Mutating a minibinder against ferredoxin

The surface of ferredoxin that this minibinder covers is helical and rich in charge. Glutamates, lysines and arginines lie alongside a methionine, a serine and small alanines, offering both polar partners and carbon to pack against.

The target sequence is: MNVNHFLQTHPQNLTNIEGLTACIKSCYACSEACTLCADACLAEEEVARLRRCIRTCLDCAAICEVTGQVVARQTEVNPKLLRAQLEACATACNICAMECESHAEHHEHCQLCAKSCRACEKACQELLTTL

The 69-residue binder starts as: NSNLSPAERERAIRAAMAEIVREAEQIVAADPTEDSQKLLRILRFNQEDYDDPAFALRVMQQLLAEYLQ

Computed backbone of the complex, before any changes:
Amino acid sequence: MNVNHFLQTHPQNLTNIEGLTACIKSCYACSEACTLCADACLAEEEVARLRRCIRTCLDCAAICEVTGQVVARQTEVNPKLLRAQLEACATACNICAMECESHAEHHEHCQLCAKSCRACEKACQELLTTL
Amino acid sequence: NSNLSPAERERAIRAAMAEIVREAEQIVAADPTEDSQKLLRILRFNQEDYDDPAFALRVMQQLLAEYLQ
């Protein structure tokens, strides 16, 4: 998806297109990774040991999807709402990253998901510093 | 330190990461709980982040600080 190009065409002449692009792309990528990881965890023989990982991936997937949508909406931004959503997403990404990292040695899908969550956590935190 | 070259900065970051991992290893040796072993695994995973070592160091510092509170 050409998020950067879409933002460049926005009628309001957006600033920080780089930070917005990174955050939007990271949020959708993280939602996808968390969805795939949660399902892969369900297929493992050690599924009971992965219960928390599944739960945190499901939470993170939902929160990241909504966050990508909210950040993409640059018309009439409410900064209080945007800040609150980015903080929640960074928190969800941090929690999910920690959980997936703890399983990464034995489950490659957890390793991949953890990297996506850390990228999204970073992008949310960096965008927050510009508000 | 603001006077460091990029290579010197990376070496300083890697040294700080190694110190955090050594501290976690001591924690596990003294009290090998599930939580302390999980901490060490997470720190070692982030230590291997070559894309953004400064961010990884900040993650590791926060993880250790939260564990110790």

All structures and effects here come from computation, not experiment. The binder initially meets the target through its second and third helices and the loop between them. Each mutant is built on the best design so far, called the reference, and compared with it. Mutations are always in the binder, and residues numbered above 69 always belong to the target.

Phe45→Gly is predicted to strongly disfavor complex formation. In the reference, this ring on the second helix rests against the target's Glu101, Ala104, Gln111, Ala114 and Lys115. With glycine, the binder has no reliable placement, plausibly because that packing is gone and the helix is more flexible.

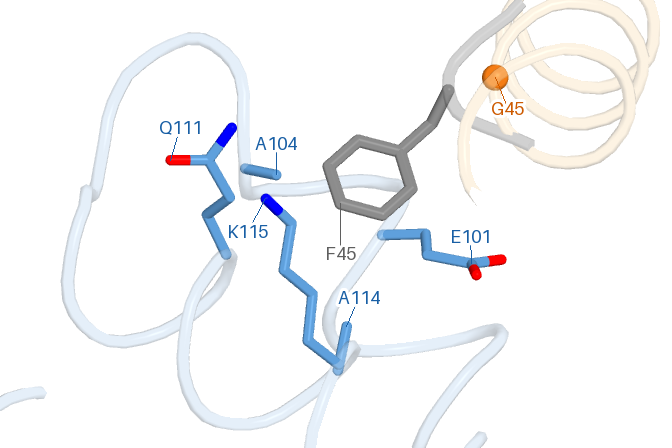
Phe45→Gly near target Glu101, Ala104 and Gln111, with the old side chain in gray, the new residue in orange and target residues in blue. Each close-up shows one of several predicted models, with close polar atoms joined by dashes; the text counts only contacts that most of the models share.

Between the reference and Arg41→Tyr/Asp52→Ala, the better predicted binder is the reference. Tyr41 lies against Ala104 and Glu105, trading arginine's hydrogen bond to the Ser102 backbone for one to the Glu105 backbone. Ala52 still touches Lys122 but cannot keep the salt bridge, and the binder's Lys38 loses its own bridge to Glu99. The new packing apparently does not repay these losses.

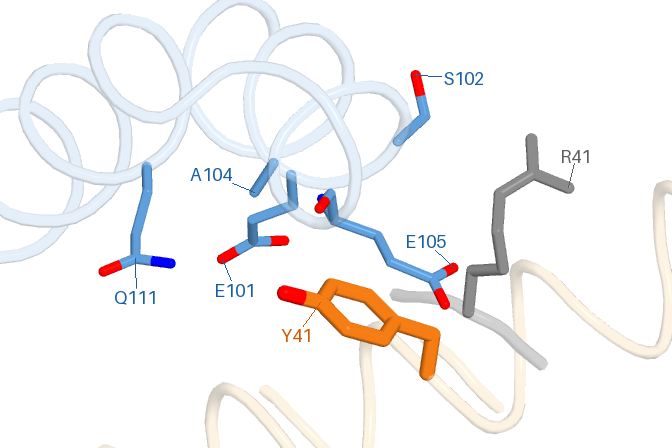
Arg41→Tyr beside target Ser102, Ala104 and Glu105.

The Arg41→Gln/Asn46→His mutant is expected to bind far less tightly than the reference. The original residues hydrogen-bond to the Ser102 backbone and to Glu101, respectively. The mutant yields no trustworthy complex, and the two effects cannot be separated.

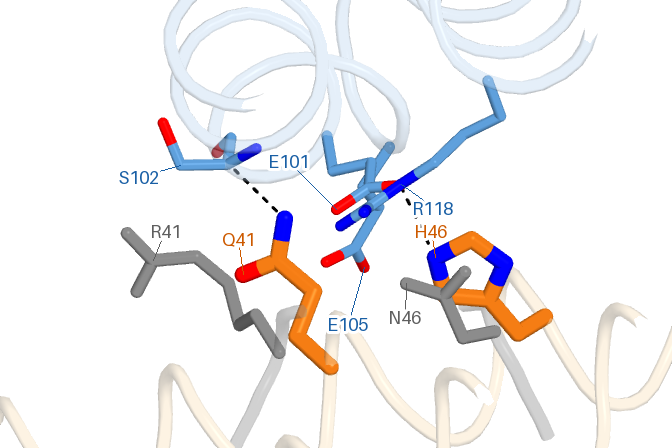
Arg41→Gln and Asn46→His near target Glu101 and Ser102.

Set against the reference, Ile20→Val/Asp49→His/Gln61→Arg ranks higher for predicted binding. None of the original residues holds a steady contact, and among their replacements only His49 grazes the target, at Lys115. Its neighbor Tyr50, however, now hydrogen-bonds to Glu101 and lies against Lys115 and Arg118, while the binder's Phe45 lets go of Ala114 and Lys115. Recruiting this loop tyrosine may explain the gain, though no single mutation can be credited. This mutant becomes the reference.

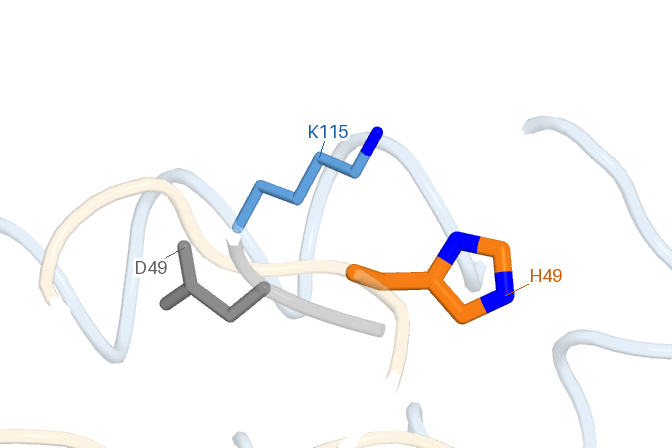
Asp49→His beside target Lys115.

Carrying Lys38→Asn/Phe45→Tyr/Tyr50→Met, the binder is predicted to attach much less firmly. Asn38 loses the salt bridge to Glu99. Met50 keeps contact with Arg118 but gives up Lys115 and the hydrogen bond to Glu101. Tyr45 preserves the ring's packing and adds a hydrogen bond to the Gln111 backbone, which does not rescue the combination.

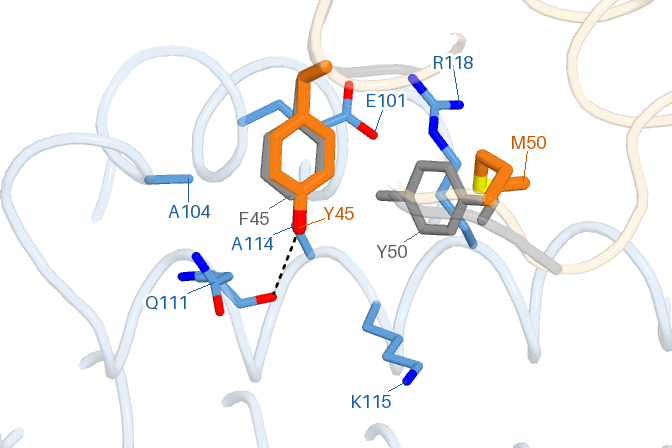
Phe45→Tyr and Tyr50→Met among target Glu101, Gln111, Lys115 and Arg118.

Phe45→Asp/His49→Glu is computed to weigh heavily against complex formation. No dependable binding geometry emerges. Aspartate would replace the ring lying on Glu101, Ala104 and Gln111 with a negative charge beside a glutamate. That seems more disruptive than altering the light touch of His49 on Lys115, although neither change is isolated.

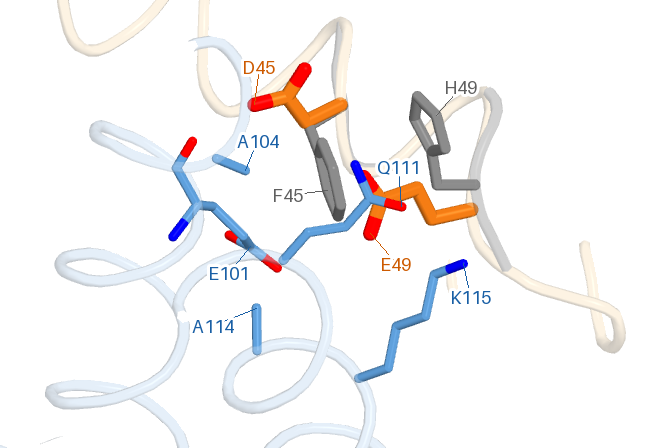
Phe45→Asp and His49→Glu, laid onto the earlier design's pose, near target Glu101, Ala104 and Lys115.

Of the reference and Asp52→Pro/Phe55→Leu, the reference is by far the better predicted binder. Its Asp52 forms a salt bridge with Lys122, while Phe55, on the third helix, covers Arg118, Glu121 and Lys122. The mutant removes both the charge and the ring from this patch and cannot be placed with confidence.

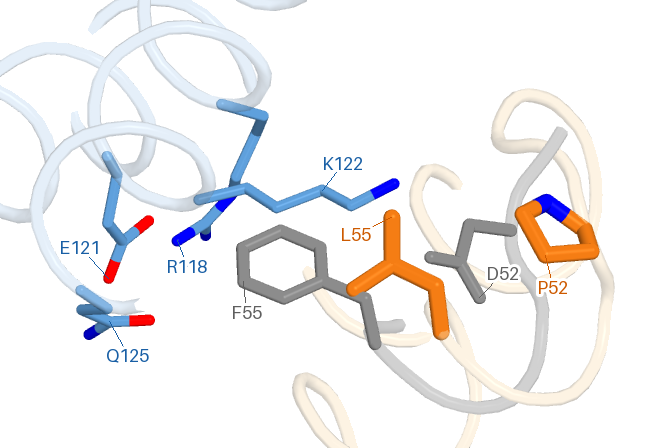
Asp52→Pro and Phe55→Leu facing target Arg118, Glu121 and Lys122.

With Phe55→Leu alone, the binder is expected to hold less tightly than the reference. Leucine still reaches Lys122 but loses Arg118 and Glu121, suggesting that a broad ring better spans the carbon stems of these charged residues. The setback is smaller than in the double mutant, so Asp52→Pro probably does additional harm there.

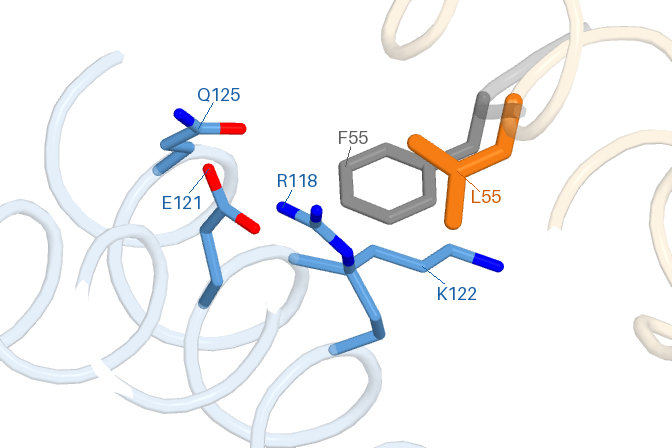
Phe55→Leu facing target Arg118, Glu121 and Lys122.

Benchmarked against the reference, Val59→Asn ranks about equally for predicted binding. Valine only skims Arg118 and Glu121, whereas asparagine settles against Arg118. Elsewhere in the binder, Arg58 gains a hydrogen bond to Gln125 and Phe55 slips off Glu121. These changes may cancel out, and the reference keeps its valine.

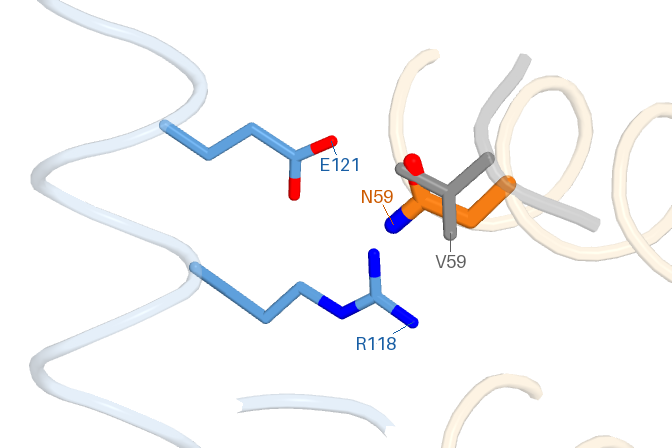
Val59→Asn beside target Arg118 and Glu121.

Carrying Ile42→Ser/Tyr50→Lys/Val59→Trp, the binder is predicted to attach far more weakly. Its position on the target is uncertain, and each mutation is a suspect. Serine shrinks a side chain that rests on Met98, Glu101 and Ser102. Lysine replaces the tyrosine bonded to Glu101 with a positive charge near Lys115 and Arg118, and tryptophan may crowd Arg118.

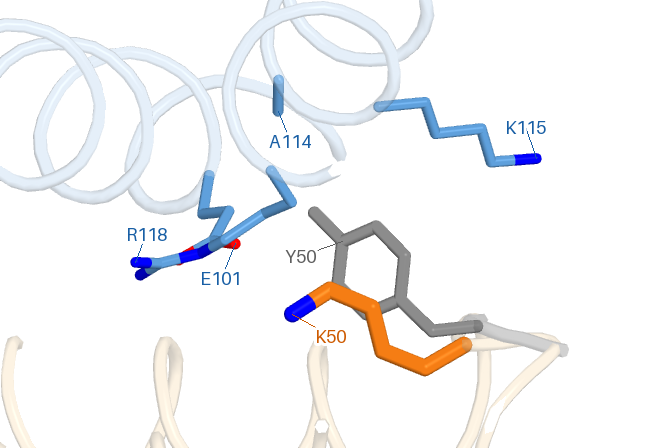
Tyr50→Lys, laid onto the earlier design's pose, near target Glu101, Lys115 and Arg118.

Lys38→Arg/Pro53→Val is predicted to favor complex formation. Like lysine, Arg38 pairs with Glu99, leans on Ser102 and sits near the like charge of the target's Arg52. Binder position 53 has no lasting contact before or after. The contacts do not explain the improvement, but both mutations pass into the new reference.

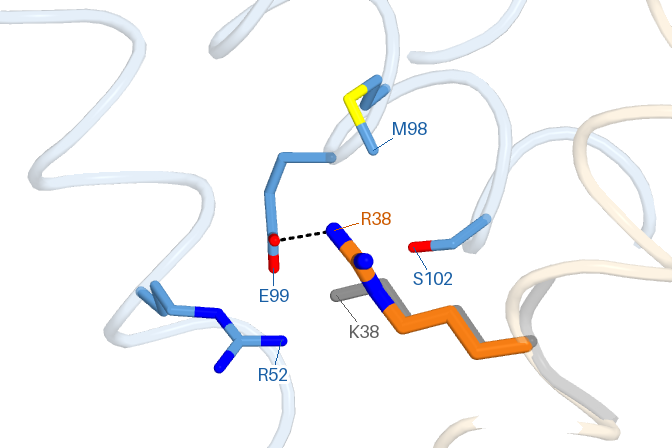
Lys38→Arg near target Arg52, Glu99 and Ser102.

Between the reference and Asp52→Ala/Phe55→Lys/Val59→Leu, the reference is predicted to bind much better. The mutant finds no convincing seat on the target. Alanine removes the charge that pairs with Lys122, and lysine puts a positive group where the ring lay against Arg118 and Lys122. Repulsion and lost packing are plausible causes, with the role of Leu59 unresolved.

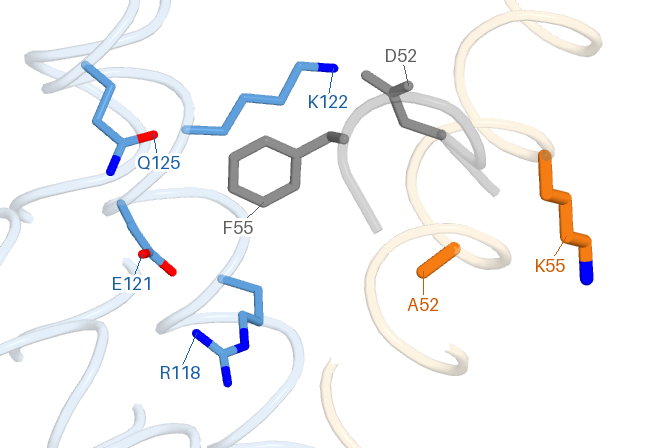
Asp52→Ala and Phe55→Lys, laid onto the earlier design's pose, by target Arg118, Glu121 and Lys122.

The Arg38→Gln mutant is expected to bind less tightly than the reference. Glutamine stays against Ser102 and hydrogen-bonds to it, but the salt bridge to Glu99 disappears, as does the bond from the binder's Arg41 to the Ser102 backbone. A positive charge here seems worth having, even with the target's Arg52 nearby.

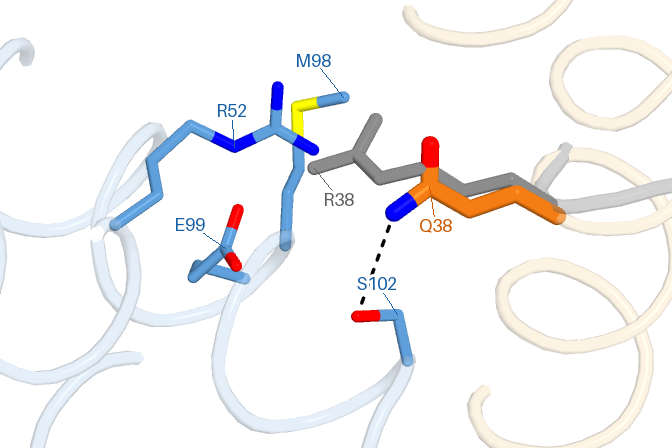
Arg38→Gln near target Arg52, Glu99 and Ser102.

Compared with the reference, Arg38→Ser/Phe45→Tyr ranks far lower for computed binding. Serine gives up Glu99 and only brushes Ser102, and the binder's Arg41 again loses its backbone partner. Tyr45 retains Glu101 and Ala104 but not Gln111. Added packing between the binder's Tyr50 and Glu101 appears too little to compensate.

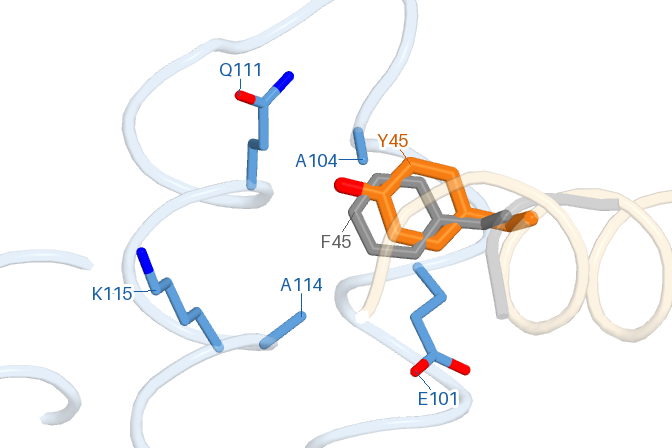
Phe45→Tyr beside target Glu101, Ala104 and Gln111.

With Asn46→Tyr/Val59→Trp, the binder is predicted to attach much less firmly. Large rings replace the compact asparagine that hydrogen-bonds to Glu101 and the valine that skims Arg118 and Glu121. Crowding is a reasonable guess, but there is no reliable structure of this complex to check it against.

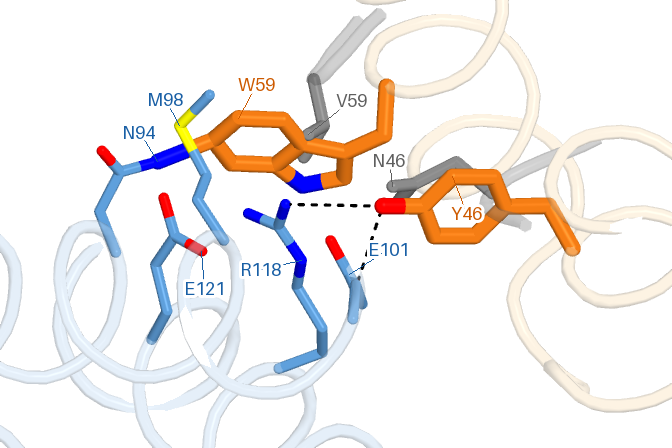
Asn46→Tyr and Val59→Trp near target Met98, Glu101, Arg118 and Glu121.

Leu63→Ala is computed to favor complex formation. Leucine, on the third helix, lies against Met98, which alanine hardly reaches. Meanwhile the binder's Val59 now rests on Arg118. Trimming the side chain may let the helix seat more comfortably, a reminder that a contact is not always worth keeping. The reference takes on Ala63.

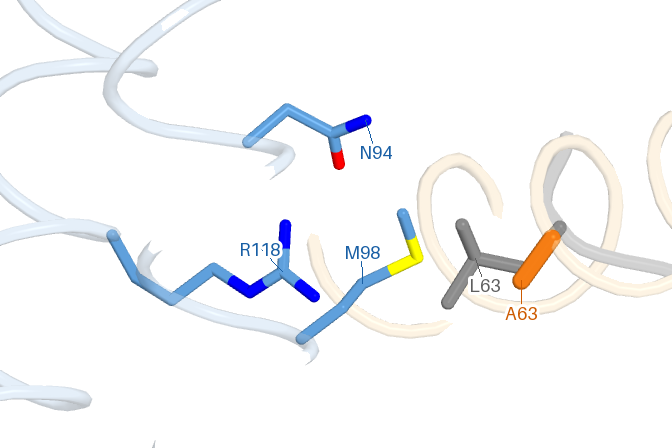
Leu63→Ala near target Asn94, Met98 and Arg118.

Of the reference and Arg38→Asp/Asn46→Ala, the stronger predicted binder is the reference. Asp38 still touches Ser102 but cannot pair with Glu99, and Ala46 drops the hydrogen bond to Glu101. The binder's Arg41 now merely leans on Ser102 instead of bonding to its backbone. These polar losses probably account for the decline, in unknown shares.

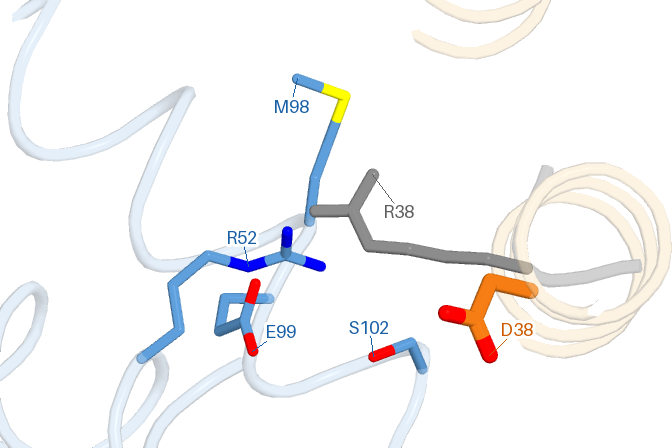
Arg38→Asp near target Arg52, Glu99 and Ser102.

The Phe45→Tyr/Val59→Leu mutant is expected to bind far less tightly than the reference. Both positions keep their partners: Glu101, Ala104 and Gln111 for Tyr45, and Arg118 for Leu59. Elsewhere in the binder, Tyr50 loses Lys115 and Phe55 loses Glu121. The extra bulk may shift the fit, though such modest contact changes do not fully explain so large a drop.

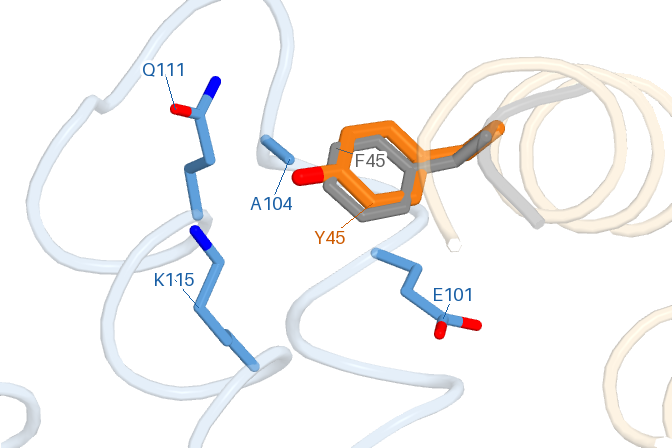
Phe45→Tyr among target Glu101, Ala104, Gln111 and Lys115.

Set against the reference, Ile42→Pro/Asn46→Ser/Phe55→Leu ranks far lower for predicted binding. Pro42 keeps isoleucine's contacts with Met98 and Ser102 and adds Glu101, to which Ser46 still hydrogen-bonds. The binder's Arg38 moves from Ser102 onto the target's Arg52, and its Ala63 settles on Met98. Leu55 again reaches only Lys122, a change already unfavorable alone, and proline may add to the cost by straining the second helix.

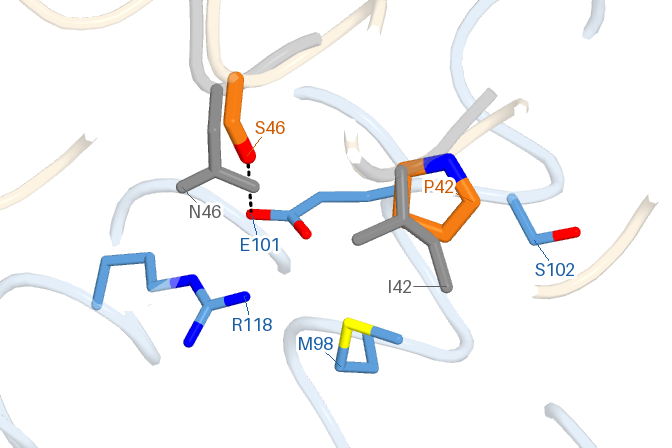
Ile42→Pro and Asn46→Ser facing target Met98, Glu101 and Ser102.

The best design overall carries Ile20→Val/Lys38→Arg/Asp49→His/Pro53→Val/Gln61→Arg/Leu63→Ala. It is predicted to bind far better than the starting design, and its interface is modelled with confidence.

Its sequence is: NSNLSPAERERAIRAAMAEVVREAEQIVAADPTEDSQRLLRILRFNQEHYDDVAFALRVMRQALAEYLQ

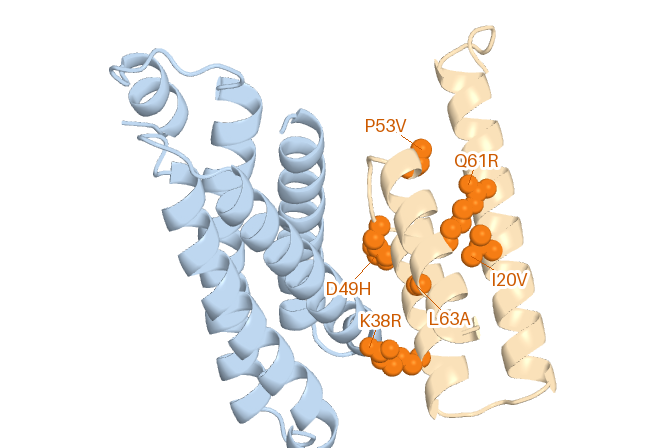
The whole final complex, with the target in pale blue, the binder in pale orange and side chains that differ from the start as orange spheres.

On this face of ferredoxin, the predictions favor aromatic rings laid across long polar side chains. The binder's Phe45 covers Glu101, Ala104 and Gln111, and its Phe55 spans Arg118, Glu121 and Lys122. Single mutations support both. Between them, Tyr50 lies on Lys115 and Arg118 while hydrogen-bonding to Glu101, though it is only ever replaced alongside other residues.

Around these rings, the favored binder has a positive residue at 38 for Glu99. With less direct support, it also keeps Asp52 for Lys122, Arg41 for the Ser102 backbone, a compact hydrogen-bonding residue at 46 for Glu101, and hydrophobic Ile42 against Met98. Alanine does better than leucine at 63, and either valine or asparagine serves at 59.

The predictions argue against removing the rings at binder positions 45 and 55 or the charge at 38. Every combination containing tyrosine or aspartate at 45, proline at 42 or 52, lysine at 50 or 55, a ring at 46, or leucine or tryptophan at 59 also fares much worse. None of those is tested alone, but all are sensible to avoid when designing against this surface.